# Reshaping a nanobody against the chaperone SycN

The target is SycN, a type III secretion chaperone from Gammaproteobacteria. The site combines the end of a helix, the loop that follows it, and neighbouring strands and helical surface.

Target sequence: MDWRNNVITELGEGMGIRGLDFGDTGVVCFQIEGAGSLYMEQKEDGILMYLVREMDSFNSLPILERALAECHYKKSFPYPLQVGVQENQLFICLFIHDVDFNRPSVESAMQFLMNKVDELKL

Starting nanobody, 121 residues: EVQLVESGGGLVQAGGSLRLSCAASGFTVSTRAMDWYRQAPGKQRVVVASITKLGIIYYSNSVKGRFTISRDNAKNTVYLQMNSLKPEDTAVYYCAALELTDGGYSDGRYWGQGTQVTVSS

Numbering runs sequentially along each chain and follows no antibody scheme. Every structure and effect described here comes from prediction rather than measurement. Each round mutates the baseline, meaning the best design so far.

## Round 1: Glu99 and Asp107

After putting arginine in place of Glu99 and asparagine in place of Asp107, both in CDR3, predicted affinity is far lower. In the baseline, Glu99 has no consistent partner, while the Asp107 backbone hydrogen-bonds to target Arg18. The variant cannot be placed reliably. A more positive loop may be unwelcome near that arginine, but neither mutation can be blamed alone, and both are dropped.

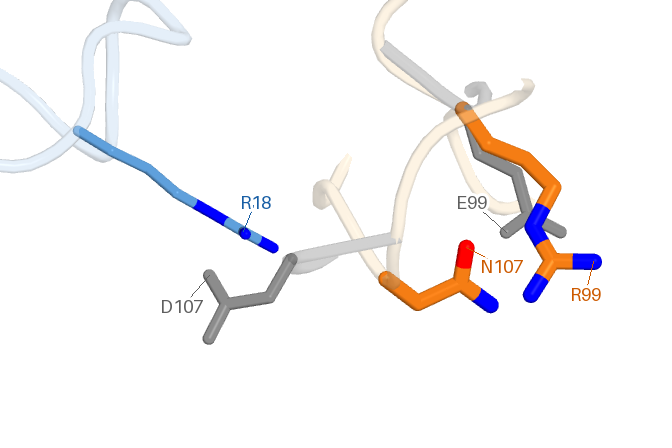
Arginine in place of Glu99 and asparagine in place of Asp107, overlaid on the earlier pose, with old side chains gray, new ones orange and target Arg18 blue. Dashes in these pictures mark polar contacts in a single prediction; the text follows the consensus of the predictions, so the two can differ.

## Round 2: Arg109

Aspartate in place of Arg109, in CDR3, is a predicted improvement and becomes the baseline. The arginine hydrogen-bonds to the backbone of target Gly16 but lies against the like-charged target Arg18. Aspartate turns that likely repulsion into a salt bridge, which plausibly explains the gain.

The pose also shifts. Framework Tyr37 now touches target Arg18 and hydrogen-bonds to its backbone, and framework Val47 meets target Ile17. Binder Thr52 leaves Ile17, while target Glu33 loses its backbone bond to binder Gly55 and its salt bridge to binder Arg71.

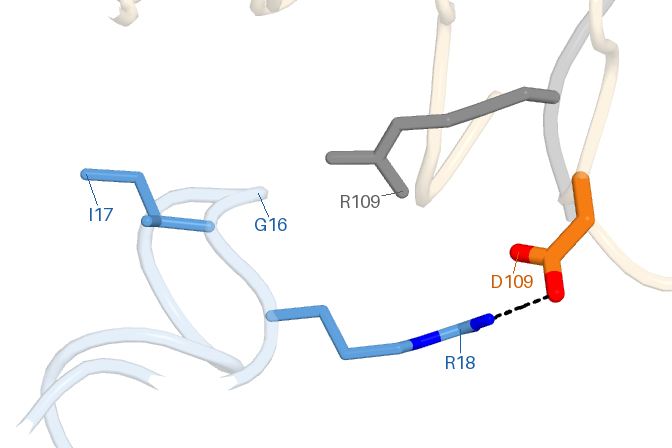
Aspartate in place of Arg109, beside target Gly16, Ile17 and Arg18.

## Round 3: Ile57 and Glu99

With phenylalanine in place of Ile57 and serine in place of Glu99, the modelled hold tightens, and both are carried forward. Position 57, in CDR2, keeps its backbone pairing with target Gln31. Ser99 hydrogen-bonds to target Arg18, where the glutamate has no lasting contact. Binder Gly55 regains its bond to target Glu33, while framework Asn61 stops resting on target Thr25. The new hydrogen bonds may help, but the credit belongs to the pair.

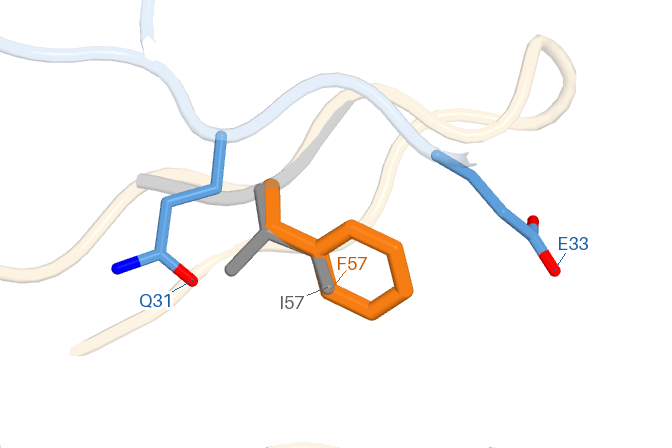
Phenylalanine in place of Ile57, with target Gln31 and Glu33.

## Round 4: Ile56 and Tyr58

The variant with aspartate in place of Ile56 and tryptophan in place of Tyr58 falls sharply in predicted affinity and is set aside. In the baseline, these CDR2 residues cover hydrophobic surface: Ile56 lies on target Met15 and Phe30, and Tyr58 on target Leu20 and Phe30. No dependable pose emerges for the variant. A buried charge, an oversized ring or both could be responsible.

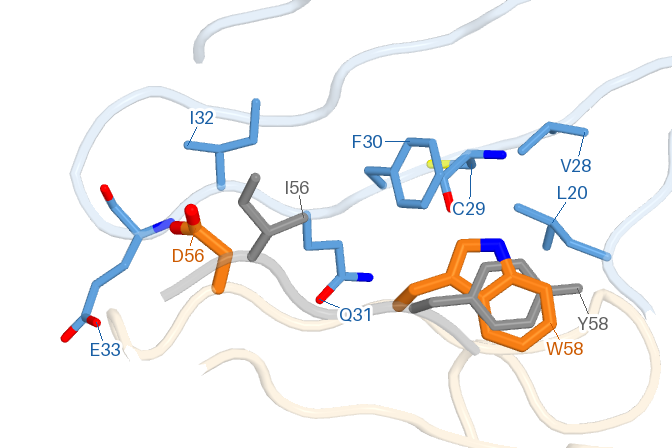
Aspartate in place of Ile56 and tryptophan in place of Tyr58, overlaid on the earlier pose near target Leu20, Phe30 and Ile32.

## Round 5: Ser50 and Leu98

Against the baseline, threonine in place of Ser50 with valine in place of Leu98 gives much lower computed affinity, so neither is kept. Ser50, in CDR2, touches target Ile17, and Leu98, in CDR3, leans on target Arg18. Both replacements branch close to the backbone and may fit awkwardly, but the variant's placement is too uncertain to show a cause.

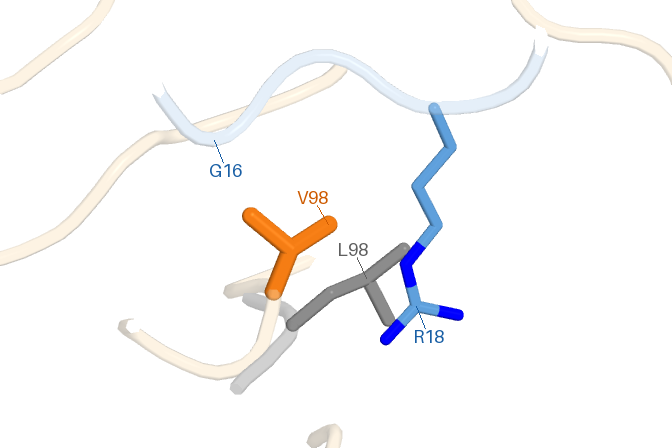
Valine in place of Leu98, with target Gly16 and Arg18.

## Round 6: Ile56

Tryptophan in place of Ile56 appears to boost predicted binding and joins the baseline. Isoleucine reaches target Met15 and Phe30; the indole keeps both and extends to target Ile32, Leu38, Met110 and Met114. It probably fills a hydrophobic hollow that the smaller residue leaves partly empty.

Nearby, binder Thr52 settles against target Ile17 and Phe30, and binder Lys53 pairs its backbone with that of target Met15. The bond from binder Gly55 to target Glu33 is lost again.

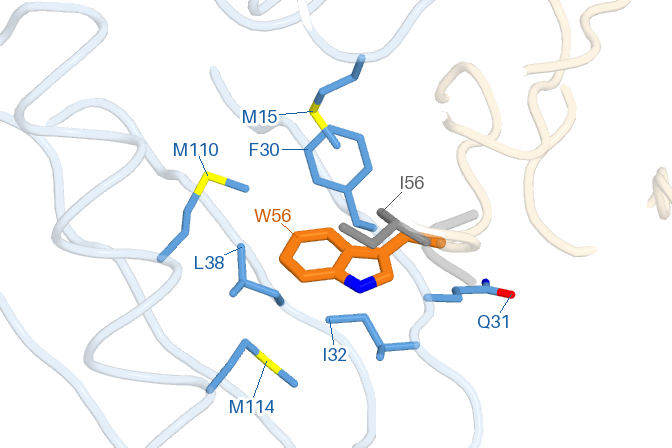
Tryptophan in place of Ile56, among target Met15, Phe30, Ile32, Leu38, Met110 and Met114.

## Round 7: Ala33

After putting serine in place of Ala33, in CDR1, expected affinity is about the same, so alanine stays. Its methyl group rests on target Gly16, whereas serine only grazes target Met15 and Gly16. The added hydroxyl seems to find nothing useful.

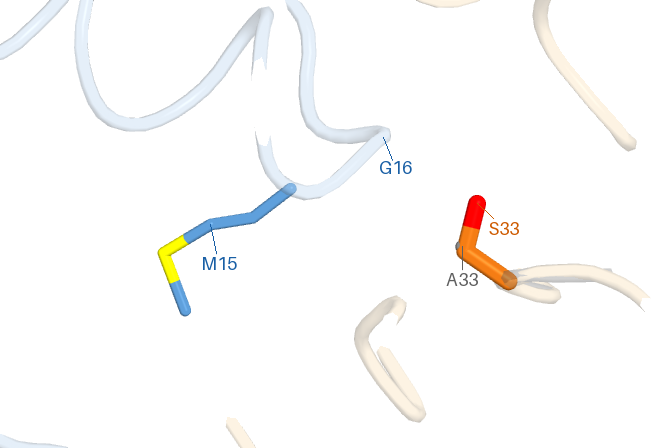
Serine in place of Ala33, near target Met15 and Gly16.

## Round 8: Tyr58

Methionine in place of Tyr58 is a large predicted step back, and the baseline stands. The tyrosine spans target Ile17, Leu20 and Phe30, and with methionine the complex has no convincing pose. Hydrophobicity alone seems insufficient here, perhaps because a flexible chain cannot supply a flat, rigid face.

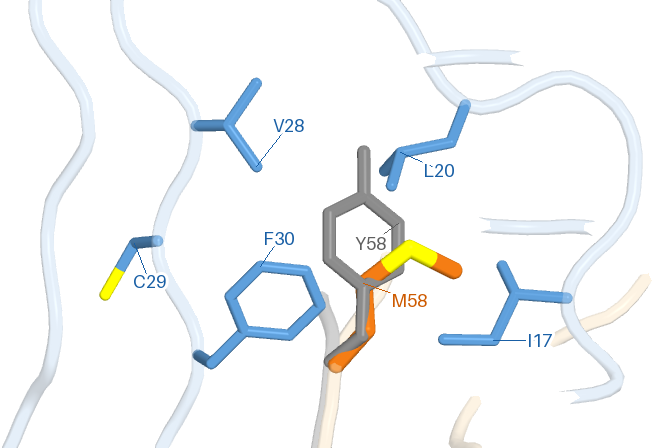
Methionine in place of Tyr58, with target Ile17, Leu20 and Phe30.

## Round 9: Leu54

With tyrosine in place of Leu54, in CDR2, the modelled hold is essentially unchanged. Either side chain lies against target Met15, so the larger ring finds no new partner. Binder Lys53 adds a hydrogen bond to the backbone of target Gly14 without evident benefit, and leucine is retained.

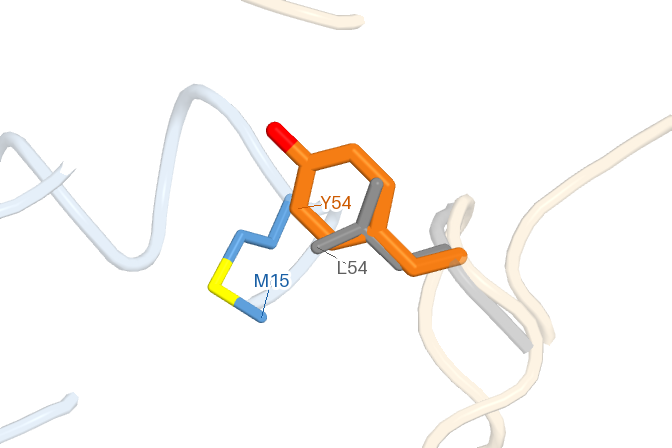
Tyrosine in place of Leu54, beside target Met15.

## Round 10: Leu98

The variant with isoleucine in place of Leu98 roughly maintains its predicted affinity and is not adopted. Isoleucine keeps the contact with target Arg18 and adds target Gly16. Further along CDR3, Thr101 leaves target Glu13 and Asp102 loses its salt bridge to target Arg103. Since isoleucine also branches near the backbone, such branching at 98 is unlikely to explain round 5 by itself.

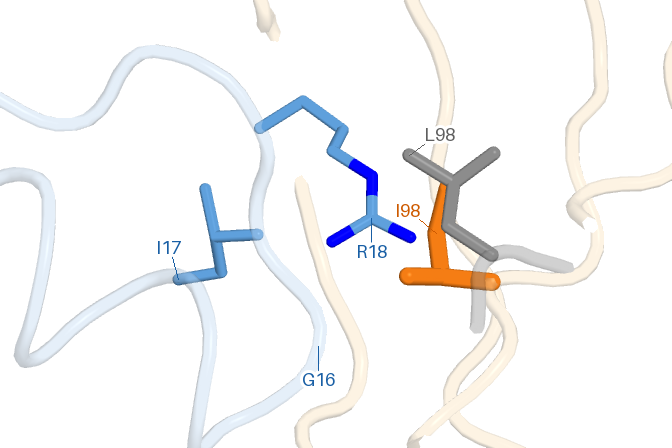
Isoleucine in place of Leu98, with target Gly16, Ile17 and Arg18.

## Round 11: Asp102

Compared with the baseline, threonine in place of Asp102 gives similar computed affinity, and aspartate stays. The salt bridge to target Arg103 disappears, threonine finds no stable partner, and binder Thr101 comes away from target Glu13. These contacts apparently contribute little, as is common for salt bridges exposed to water.

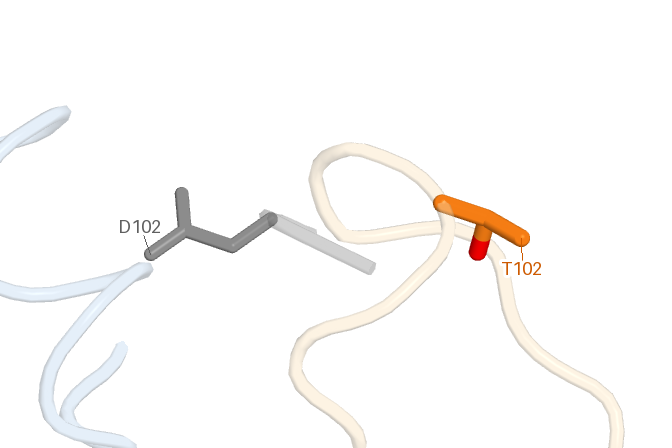
Threonine in place of Asp102, with the old binder overlaid on the new pose and no target residue near enough to draw.

## Round 12: Leu100

Glycine in place of Leu100, in CDR3, appears neutral for predicted binding and is not carried forward. Leucine only brushes the target from Glu13 to Gly16, and glycine skims the same stretch except Met15. Binder Leu98 gains target Gly16 as binder Thr101 loses target Glu13. The side chain at 100 seems dispensable.

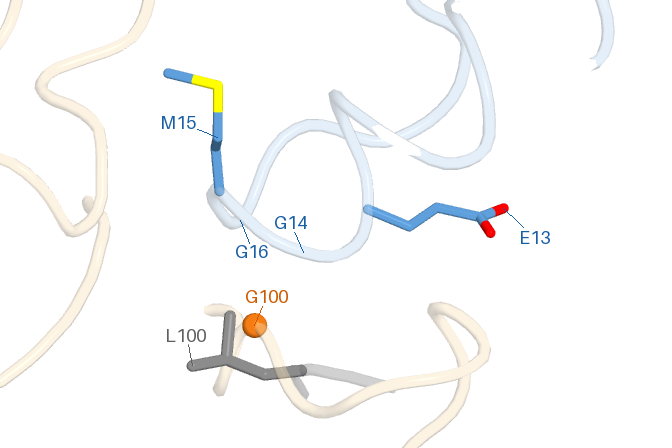
Glycine in place of Leu100, alongside target Glu13 through Gly16.

## Round 13: Ser50

After putting alanine in place of Ser50, predicted affinity is much the same, and serine remains. Both touch target Ile17, suggesting that the hydroxyl is unnecessary. Binder Leu100 picks up target Glu13 and Arg18, perhaps offsetting losses between binder Asn61, Lys64 and Leu98 and target Val27, Cys29 and Arg18, respectively.

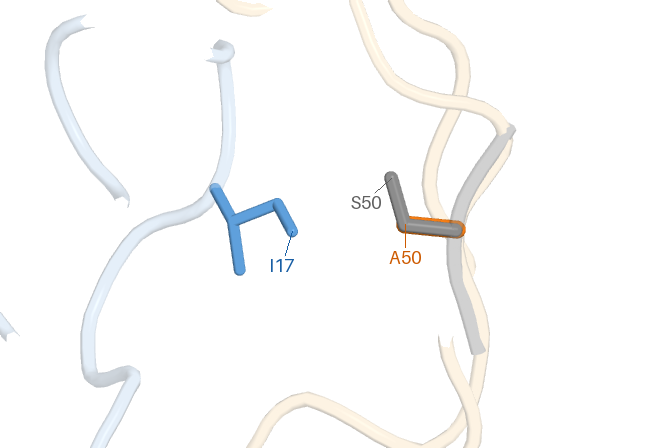
Alanine in place of Ser50, next to target Ile17.

## Round 14: Ser50 and Trp56

Valine in place of Ser50 with phenylalanine in place of Trp56 is a predicted regression, and both are discarded. Valine still meets target Ile17, and phenylalanine keeps the tryptophan's partners except target Leu38. Binder Thr52 loses target Phe30, and binder Lys53 loses its packing and backbone bond with target Met15, although binder Gly55 rejoins target Glu33. Shallower filling at 56 or crowding at 50 could each account for the decline.

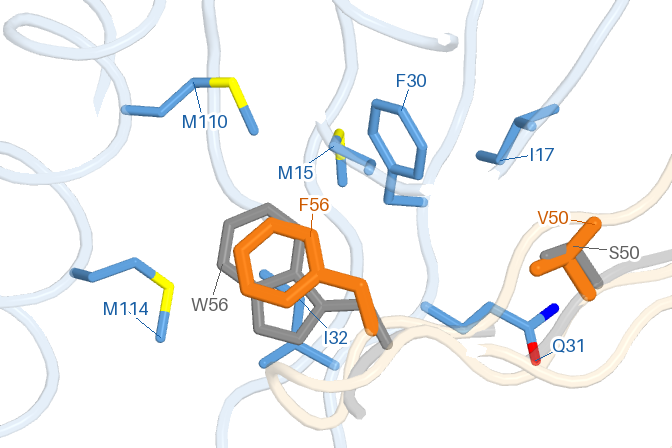
Valine in place of Ser50 and phenylalanine in place of Trp56, with target Met15, Ile17, Phe30, Ile32, Met110 and Met114.

## Round 15: Tyr58

With serine in place of Tyr58, the modelled hold loosens greatly, so tyrosine stays. Its ring covers target Ile17, Leu20 and Phe30, while the serine variant yields no trustworthy pose. A small polar residue presumably leaves that patch bare.

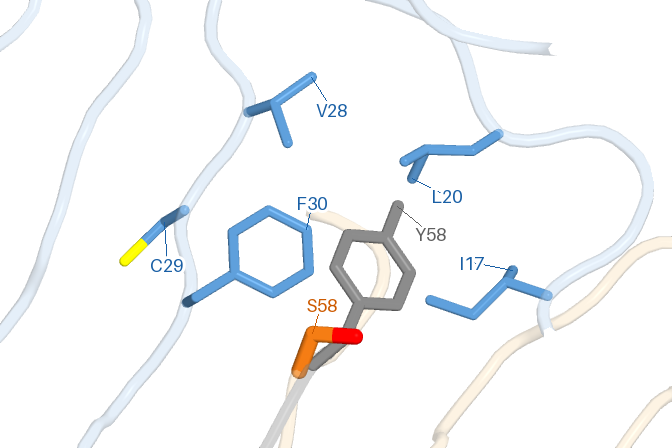
Serine in place of Tyr58, overlaid on the earlier pose near target Ile17, Leu20 and Phe30.

## Round 16: Phe57

The variant with histidine in place of Phe57 holds about level in predicted affinity, leaving the baseline as it is. Packing against target Glu33 is lost, but the backbone hydrogen bond to target Gln31 persists. This position probably works mainly through its main chain.

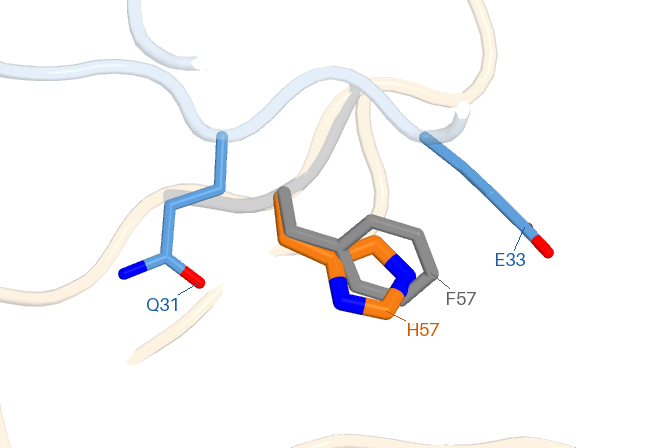
Histidine in place of Phe57, with target Gln31 and Glu33.

## Round 17: Trp56 and Phe57

Relative to the baseline, isoleucine in place of both Trp56 and Phe57 gives lower computed affinity, so the aromatics stay. Ile56 touches target Met15, Phe30 and Ile32 but misses target Leu38, Met110 and Met114. Ile57 keeps the backbone bond to target Gln31 and loses target Glu33. The contacts that binder Thr52 and Lys53 gain in round 6 also vanish. Rounds 6 and 16 point to the missing tryptophan as the likelier cause.

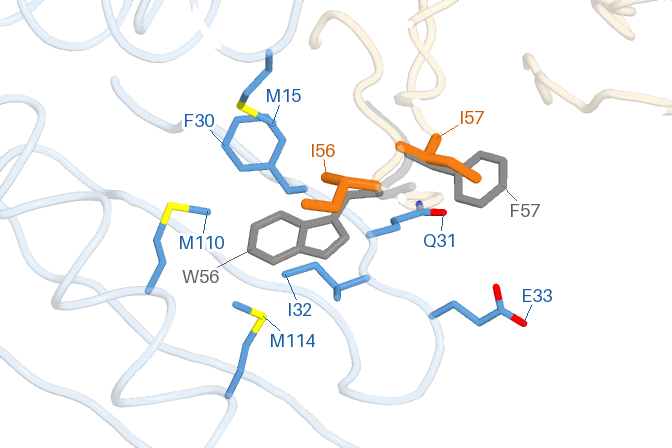
Isoleucine in place of Trp56 and Phe57, with target Met15, Phe30 through Glu33, Met110 and Met114.

## Round 18: Tyr58

Phenylalanine in place of Tyr58 appears neutral for modelled binding, and tyrosine is retained. The ring still covers target Ile17, Leu20 and Phe30, although framework Asn61 loses its hydrogen bond to the backbone of target Val27. Set beside methionine and serine, this suggests that the ring matters and its hydroxyl is optional.

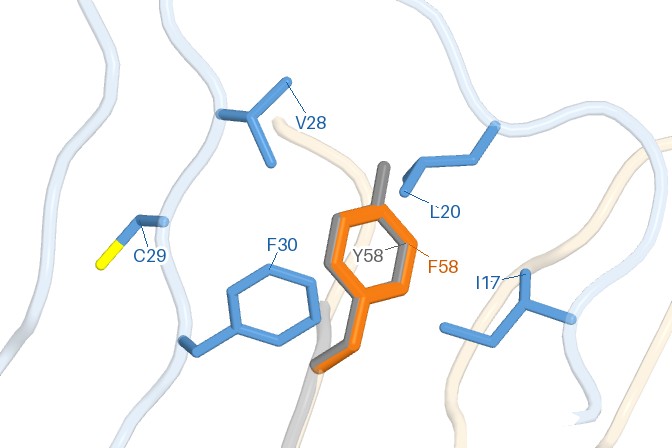
Phenylalanine in place of Tyr58, with target Ile17, Leu20 and Phe30.

## What SycN wants from a binder

The best design is the baseline from round 6, carrying Trp56, Phe57, Ser99 and Asp109. It is predicted to bind far better than the starting nanobody, with a confidently modelled interface.

Final sequence: EVQLVESGGGLVQAGGSLRLSCAASGFTVSTRAMDWYRQAPGKQRVVVASITKLGWFYYSNSVKGRFTISRDNAKNTVYLQMNSLKPEDTAVYYCAALSLTDGGYSDGDYWGQGTQVTVSS

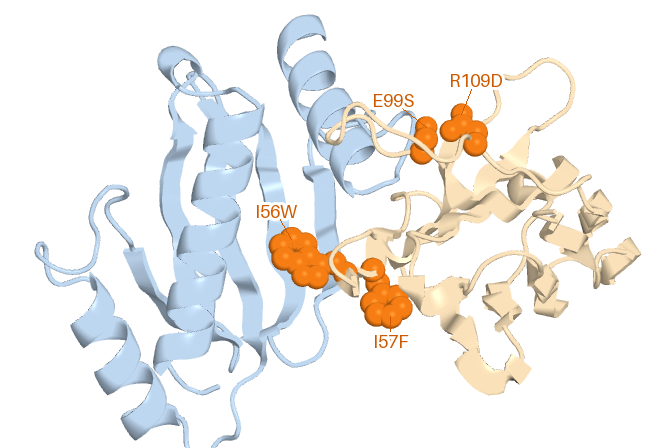
The whole final complex, with the target pale blue, the binder pale orange and side chains that differ from the start as orange spheres.

The predictions favor a hydrophobic core built on CDR2. Tryptophan suits binder position 56, where it reaches beyond target Met15 and Phe30 to Leu38, Met110 and Met114. Position 58 does best with tyrosine or phenylalanine over target Ile17, Leu20 and Phe30. Between them, position 57 pairs its backbone with target Gln31 and accepts phenylalanine or histidine, while position 50 is comfortable with serine or alanine.

Around target Arg18, they favor an acidic residue at binder position 109, supported by framework Tyr37 and leucine or isoleucine at 98. Binder positions 33, 54, 100 and 102 tolerate the mutations tried without gaining from them.

The predictions argue against a positive charge facing target Arg18 and against losing the ring at binder position 58. A charged or smaller residue at 56, tryptophan at 58, a branched residue at 50 and valine at 98 also deserve caution, though those mutations appear only in pairs, so their individual costs are uncertain.